A phenylalanine set just past a glycine, where a loop gives way to a strand, marks the binding groove of this PDZ domain from human syntenin 1. The strand forms one wall of the groove and a helix forms the other. The binder is an antibody Fv, with residues numbered sequentially along each chain rather than by an antibody scheme. Structures and outcomes alike are in silico predictions, drawn from a model's assessment of the interface rather than from measurement.

Target sequence: GAMDPRTITMHKDSTGHVGFIFKNGKITSIVKDSSAARNGLLTEHNICEINGQNVIGLKDSQIADILSTSGTVVTITIMPAF

Starting Fv: VH: QVQLQESGPGLVKPSETLSLTCTVSGGGEKENDPDLGWIRQPPGKGLEWIGSIEDSDQFNYNPSLKSRVTISVDTSKNQFSLKMNSMTAADTAVYYCARFEEIFLFLRGPKLLYFVYYWGQGTLVTVSS VL: QSALTQPPSVSGAPGQRVAISCTGSSANNKKGILIHWYQQLPRTAPKLLIYGFSIRRSGVPDRFSGSQSGTSASLVITGLQPEDEADYFCQSSDGKSKPIVFGTGTKVTVL

The two are predicted to dock like this:
């Protein structure tokens, strides 16, 4: 499979939602009919960057804090979690 | 596939102390310190959270029960325990040990979801003379 | 008012739609208090059904759905099946805030 990082840009939808679940720095589920789904965010991938900020090795609460500062555009760099 | 199993007496006399143990198996040792706890259900009635332990060192108790409940952990045996003092007939219930799951959902902003993912099978405790 | 209130029972014929409400003062305090739902089949432990108000646990049929608006949440079962006859409980928490609150429970009867 592809081992290269992928960068996914998502816009909050008309409800203001992006729509993914993460645990231990890994995307585990995508909300159906979400901006994440429409833009091809992938499960079983580690979150590496959020809006250009390196998040590798951070705790989930720290990742959440970074996400909480996002505007209407959320850009996430991901890599497969083998 | 985490499994939780309650053990302890099924009969307790009024005013005495209930002591239950939960054995945790099947989870990898690589998992973080899990959030573990106890929930009870009187026959034919609803669920009541008793208390929990977070990160092996943060104990939380239902305020209505706090004065008589103690939860403890023995990590060397993969066990955690419940003690409840001064039992009365109102404490007759099925007692469940439980493992909570903590995940983040990002919709508009991040939201912490916290729920019971793994339940023990439950053990009936009857308080009777 | 820490309890979450559910109707004691609801019923429907096979194939019909039933809805279970979950209402309480903890939902009044802040936006984004999220409701989770559990199914308890007779003489078994509860099992997680829906979390985060609308996300189904793996293996849960899509005829189960959840929604939340204002101070109330709902679990909806469409295409009601005999195996859906069970007790259903909602649960709230605000993050890891305590106490953890369960609803009063609803018995679903399939006629």
């Amino acid at each position: 499979g592809a081992m290269d990082p992928r960068t996914i840009t998502m816009h909050k939808d008309s409800t203001g939602h992006v729509g993914f679940i993460f645990k231990n720095g890994k995307i585990t589920s995508i909300v159906k009919d979400s901006s994440a789904a429409r833009n091809g965010l992938l499960t079983e991938h580690n979150i590496c960057e959020i809006n250009g900020q390196n998040v590798i090795g951070l705790k989930d609460s720290q990742i959440a804090d970074i996400l909480s500062t996002s505007g209407t555009v959320v850009t996430i760099t991901i890599m497969p979690a083998f | 596939q985490v499994q939780l199993q309650e053990s302890g007496p099924g009969l307790v006399k009024p005013s005495e102390t209930l002591s239950l143990t939960c054995t945790v198996s099947g989870g990898g040792e690589k998992e973080n310190d899990p959030d573990l706890g106890w929930i009870r259900q009187p026959p034919g009635k609803g669920l009541e959270w008793i208390g929990s332990i977070e990160d092996s060192d943060q104990f939380n108790y239902n305020p209505s029960l706090k004065s008589r409940v103690t939860i403890s952990v023995d990590t060397s045996k993969n066990q955690f325990s419940l003690k409840m003092n001064s039992m009365t007939a109102a404490d007759t219930a099925v007692y469940y040990c439980a493992r909570f799951e903590e995940i983040f959902l990002f919709l508009r902003g991040p939201k912490l979801l916290y729920f019971v993912y793994y339940w023990g099978q439950g053990t009936l405790v009857t308080v009777s003379s | 008012q820490s309890a979450l209130t559910q109707p004691p029972s609801v019923s429907g014929a096979p194939g019909q739609r039933v809805a279970i409400s979950c209402t309480g003062s903890s939902a009044n305090n802040k936006k984004g208090i999220l409701i989770h739902w559990y199914q308890q089949l007779p003489r078994t432990a509860p099992k997680l059904l829906i979390y985060g108000f609308s996300i189904r646990r793996s293996g849960v049929p899509d005829r189960f759905s959840g929604s939340q608006s204002g101070t109330s949440a709902s679990l909806v079962i469409t295409g009601l099946q005999p195996e859906d006859e069970a007790d259903y409980f909602c649960q709230s928490s605000d993050g890891k805030s305590k106490p953890i609150v369960f609803g009063t429970g609803t018995k679903v009867t399939v006629l």

In the starting design, the CDR-H3 loop of VH lies along the target strand from Gly19 to Lys23, pairs with it through backbone hydrogen bonds, and reaches across to the helix between Asp60 and Ser68. VL Tyr51 and Ile55 meet target Ile21 at the side. Each variant is compared with the reference, the best design so far, which is initially this starting Fv.

VH F106P underperforms in silico by a wide margin. VH Phe106 sits among target Val18, Phe20, Leu67 and Val74, while its backbone hydrogen-bonds to Gly19 and Phe20. With proline, the complex has no reliable predicted pose. Proline lacks both the large ring and the backbone NH, so the loss could come from packing, strand pairing or both.

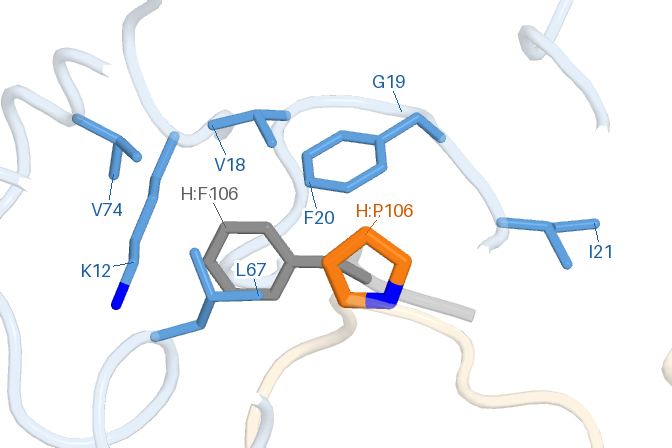
VH F106P beside target Val18, Phe20, Leu67 and Val74, with the old side chain gray, the new one orange and the target's residues blue. Only one of the repeated predictions is pictured each time, with dashes for its possible hydrogen bonds; the text counts only contacts that most of the models share.

VH L105W also underperforms heavily in silico. The original leucine rests against target Ile21, a simple pairing of aliphatic side chains. Tryptophan is hydrophobic too, but the model cannot place this variant with confidence. Its broad, rigid indole may not fit the space that leucine occupies.

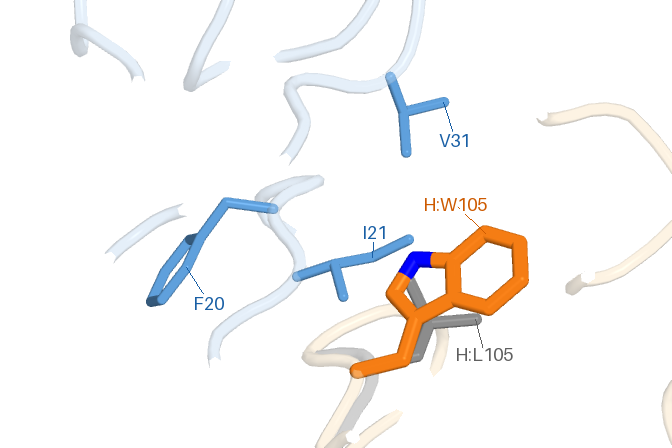
VH L105W with target Phe20, Ile21 and Val31.

With VH P110F, the Fv underperforms sharply in silico. VH Pro110 lies against Ala64 and Ser68 on the target helix, and replacing it leaves the binding mode uncertain. Proline offers a compact surface and restricts the loop's backbone, and phenylalanine presumably reproduces neither feature.

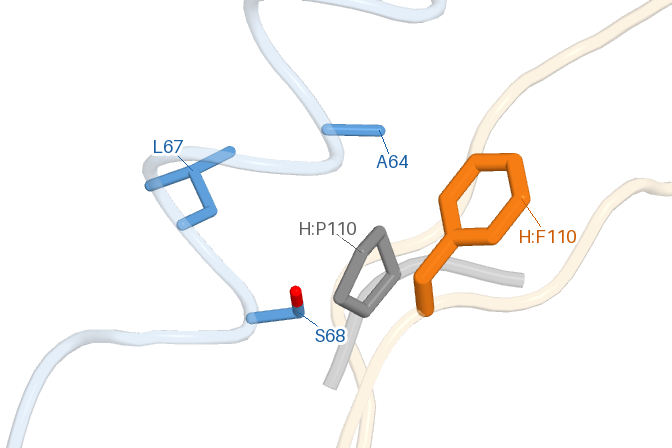
VH P110F near target Ala64, Leu67 and Ser68.

The VH F104D variant underperforms by far in silico. VH Phe104 spans the groove, touching target Phe22 on the strand and Asp60, Ser61 and Ala64 on the helix, and it forms a backbone hydrogen bond with Phe22. No dependable pose emerges with aspartate. The edit removes a large nonpolar surface and would bring a negative charge near target Asp60, both plausible penalties.

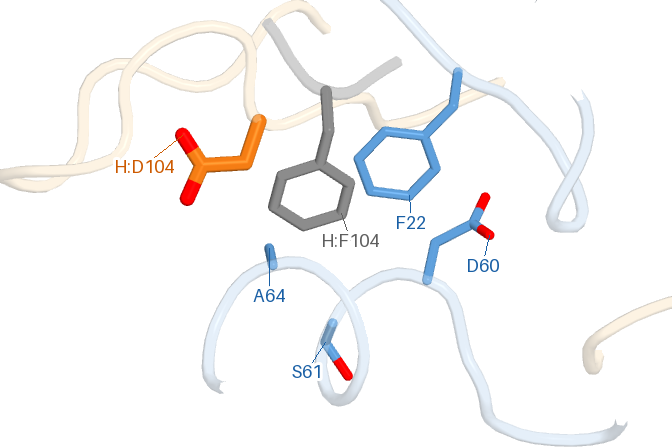
VH F104D with target Phe22, Asp60, Ser61 and Ala64.

VH P110S underperforms markedly in silico. Proline's contacts with target Ala64 and Ser68 give way to an unresolved interface. Serine is small, so excess bulk cannot account for both edits at this position. Loss of the proline ring, with its hold on the backbone, is a likelier shared cause.

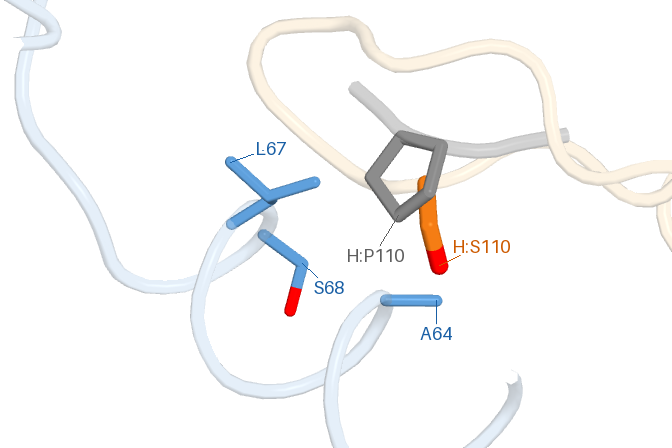
VH P110S beside target Ala64, Leu67 and Ser68.

For VH F104L, the outcome is that it underperforms in silico. Leucine keeps the backbone hydrogen bond to target Phe22 and still touches Phe22, Asp60 and Ala64, but no longer reaches Ser61. Nonpolar character seems enough to preserve the pose here, although leucine's shape may suit the site less well than a flat ring.

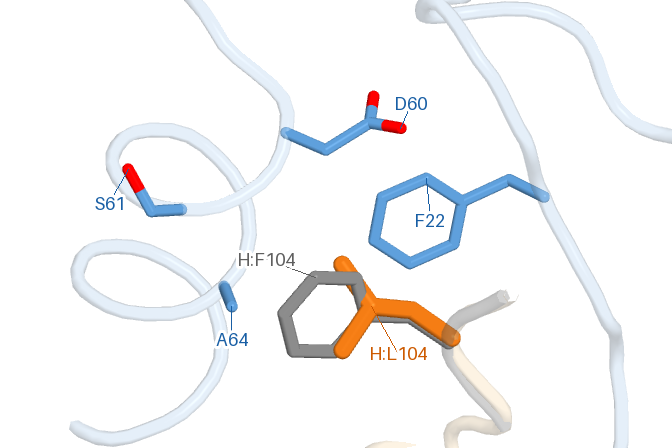
VH F104L among target Phe22, Asp60, Ser61 and Ala64.

In the light chain, VL Y51L underperforms substantially in silico. This framework tyrosine leans on target Ile21, and with leucine the model finds no convincing arrangement of the complex. That one contact hardly explains so large an effect. The ring may also support the neighboring antibody loops, though the variant does not establish this.

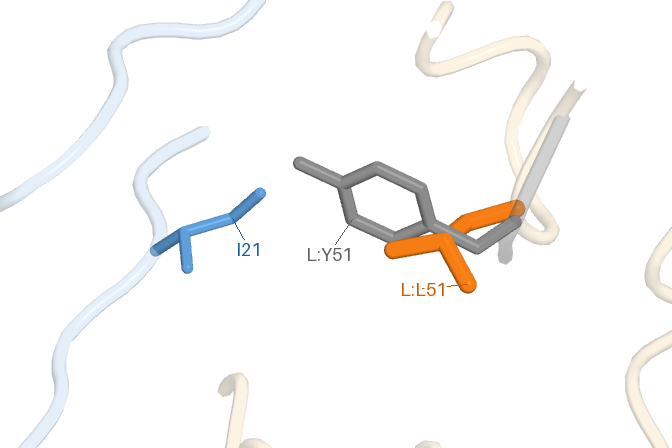
VL Y51L, laid onto the earlier design's pose, next to target Ile21.

VH E102S outperforms the reference in silico. Glutamate and serine both hydrogen-bond to target Lys23 through their backbone, so the contacts do not explain the gain. The long acidic side chain appears dispensable, and a small neutral one may be easier for the loop to accommodate. The edit is carried forward, and the Fv with VH Ser102 becomes the reference.

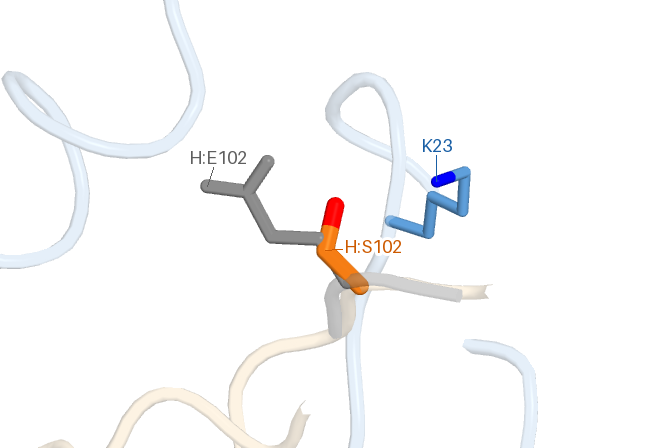
VH E102S alongside target Lys23.

Next door, VH E101W underperforms severely in silico. In the reference, VH Glu101 lies against target Lys23 and forms a salt bridge with it, whereas tryptophan makes no lasting contact with the target. The adjacent glutamates thus seem to have different roles: the one at 102 contacts the lysine through its backbone, while the one at 101 supplies the complementary charge.

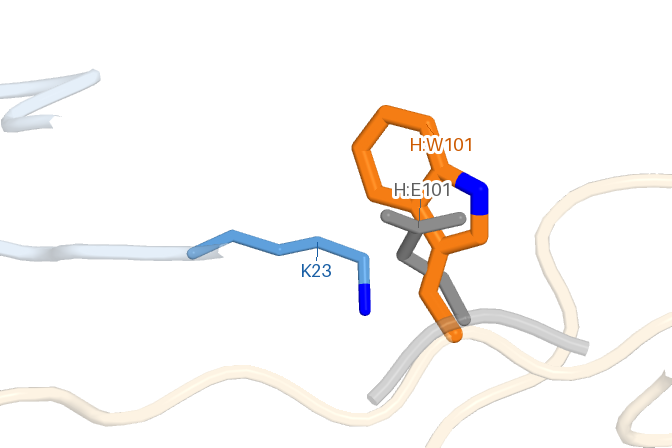
VH E101W and target Lys23.

VH P110N underperforms the reference greatly in silico. Where proline meets target Ala64 and Ser68, asparagine leaves no well-defined complex. An aromatic ring, a small hydroxyl and an amide have now given the same result, which suggests a need for proline's particular shape or backbone constraint.

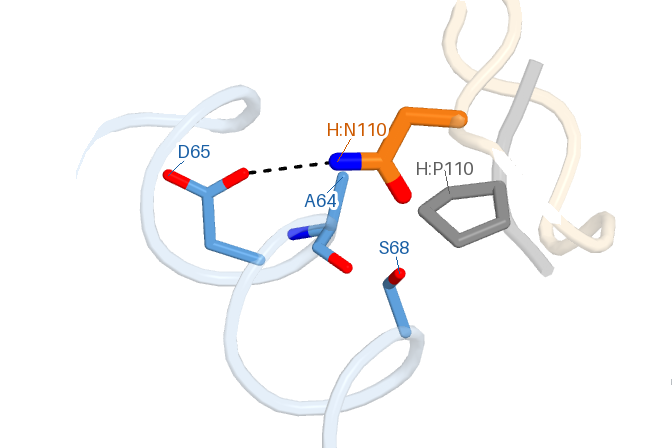
VH P110N near target Ala64, Asp65 and Ser68.

The Fv carrying VH L107Q underperforms in silico, and the drop is large. VH Leu107 rests on target His17 and makes a backbone hydrogen bond with Val18, in the loop that precedes the strand. Glutamine could in principle keep that bond, yet the predicted pose becomes unreliable. Its polar, flexible side chain is probably a poor substitute for leucine's compact surface against the histidine ring.

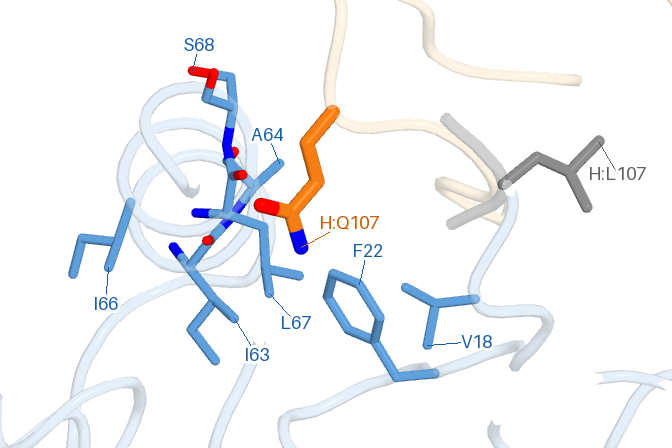
VH L107Q, laid onto the earlier design's pose, with target residues including Val18, Phe22, Ala64 and Leu67.

VH F104S underperforms by a long way in silico. The model no longer settles on a pose in place of the one where phenylalanine links target Phe22 to Asp60, Ser61 and Ala64. Serine carries no charge, so repulsion is not needed for a large loss here. Like aspartate, it probably offers too little nonpolar surface to fill the groove.

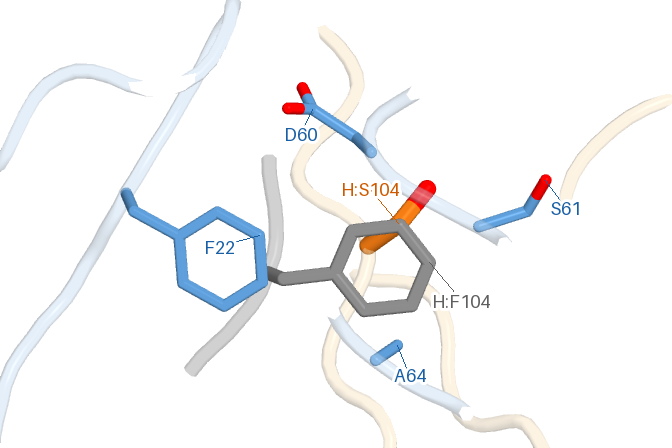
VH F104S, laid onto the earlier design's pose, with target Phe22, Asp60, Ser61 and Ala64.

VH F104I performs about level with the reference in silico. Isoleucine retains the backbone bond to target Phe22 and the packing against Phe22 and Ala64, but gives up Asp60 and Ser61. Farther along the loop, VH Arg108 loses a hydrogen bond to the backbone of target Thr15.

These losses cost little overall, so the missing Ser61 contact is unlikely to explain leucine's earlier result by itself. Isoleucine's β-branched side chain favors an extended backbone, which may compensate. The reference keeps Phe104.

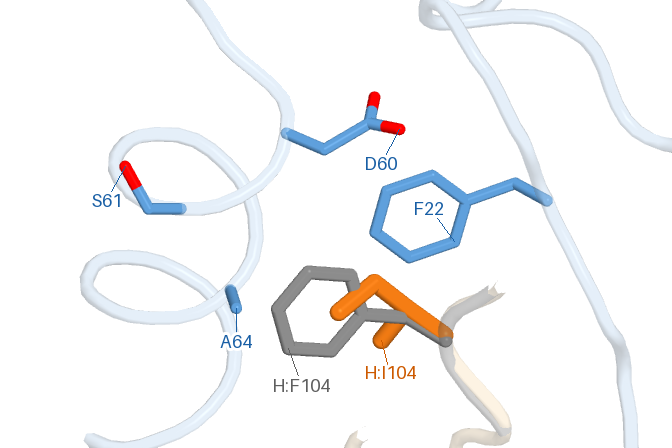
VH F104I among target Phe22, Asp60, Ser61 and Ala64.

VH F104L, now made alongside VH Ser102, underperforms steeply in silico. This time no trustworthy pose replaces phenylalanine's contacts with target Phe22 and the helix. Leucine falls short in both backgrounds, though the contacts do not show why the penalty is larger in this one. Its contrast with isoleucine suggests that shape matters as well as hydrophobicity.

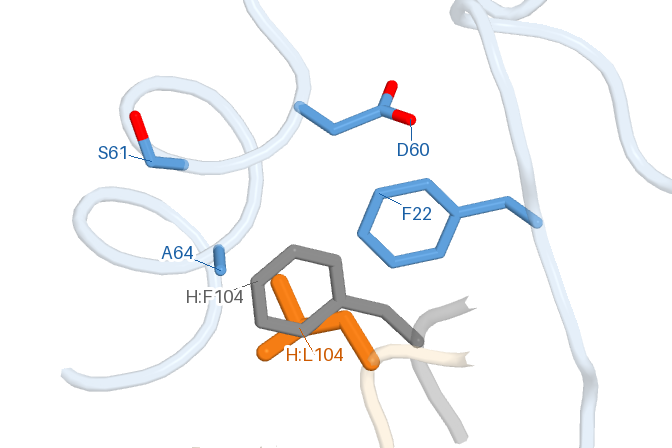
VH F104L, laid onto the earlier design's pose, beside target Phe22, Asp60, Ser61 and Ala64.

With VH F104Y, the Fv outperforms the reference in silico. Tyrosine preserves the backbone bond to target Phe22 and the packing against Phe22, Asp60, Ser61 and Ala64. Its hydroxyl may suit the polar surroundings of Asp60 and Ser61 while the ring fills the groove, but no new hydrogen bond appears to confirm this. VH Tyr104 joins Ser102 in the new reference.

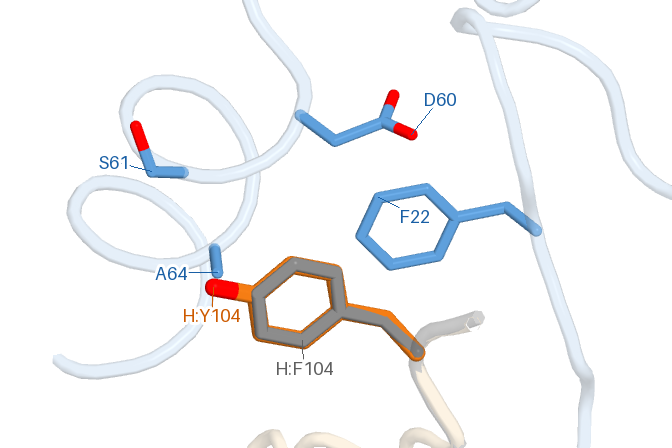
VH F104Y with target Phe22, Asp60, Ser61 and Ala64.

VH L105H underperforms considerably in silico. Leucine's contact with target Ile21 is exchanged for a complex that the model cannot define. Histidine is smaller and more polar than tryptophan, yet fares similarly. The two results suggest that this position prefers an aliphatic side chain to a flat ring containing nitrogen.

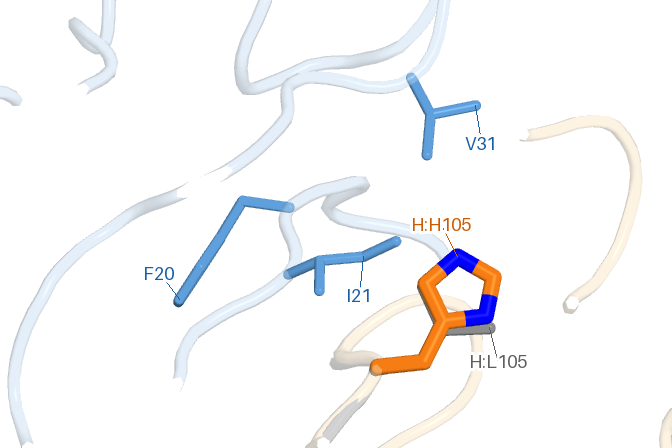
VH L105H near target Phe20, Ile21 and Val31.

VH L107F underperforms in silico by a large margin. Phenylalanine keeps the contact with target His17 and the backbone bond to Val18, and also reaches Gly19 and Val31. VH Phe106 gains a contact with target Lys12 as well. The added contacts do not explain the decline, although the larger ring may strain the loop's fit. A more extensive interface need not bring stronger predicted binding.

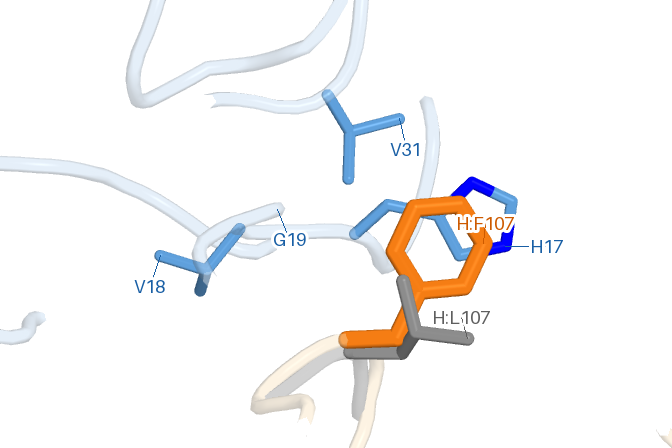
VH L107F with target His17, Val18, Gly19 and Val31.

The best design overall is VH E102S+F104Y, with VL unchanged. It far outperforms the starting Fv in silico, and its interface is predicted with confidence. Each edit improves on the reference to which it is added.

Final Fv: VH: QVQLQESGPGLVKPSETLSLTCTVSGGGEKENDPDLGWIRQPPGKGLEWIGSIEDSDQFNYNPSLKSRVTISVDTSKNQFSLKMNSMTAADTAVYYCARFESIYLFLRGPKLLYFVYYWGQGTLVTVSS VL: QSALTQPPSVSGAPGQRVAISCTGSSANNKKGILIHWYQQLPRTAPKLLIYGFSIRRSGVPDRFSGSQSGTSASLVITGLQPEDEADYFCQSSDGKSKPIVFGTGTKVTVL

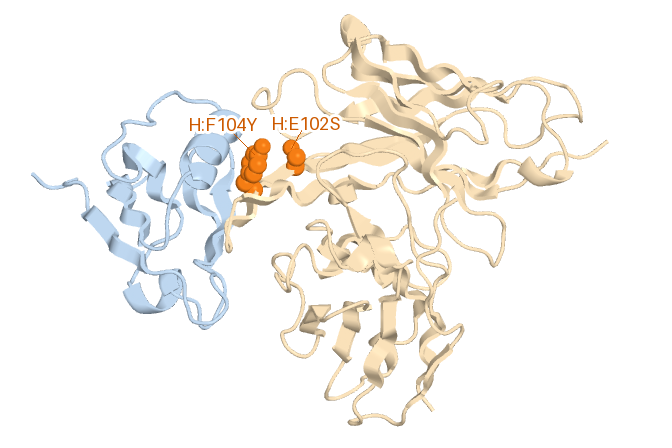
The whole final complex, with the target pale blue, the binder pale orange and the side chains that differ from the start as orange spheres.

The predictions favor a binder that pairs its backbone with target Val18, Gly19, Phe20 and Phe22 and fills the groove with closely fitted side chains. Phenylalanine at VH 106 occupies the hydrophobic pocket around target Phe20, though only proline is tested against it. At VH 104, between target Phe22 and the helix, tyrosine does best, with phenylalanine and isoleucine behind it. Leucine is preferred at VH 105 against target Ile21 and at VH 107 against His17, and proline at VH 110 against Ala64 and Ser68.

Near target Lys23, the predictions favor glutamate at VH 101 for the salt bridge and serine at VH 102, where the backbone makes the contact. Tyrosine is preferred to leucine at VL 51, even though it is not among the final design's target contacts. The changes to avoid are proline at VH 106, aspartate, serine or leucine at VH 104, rings at VH 105, a polar or bulkier side chain at VH 107, and the loss of either VH Glu101 or Pro110.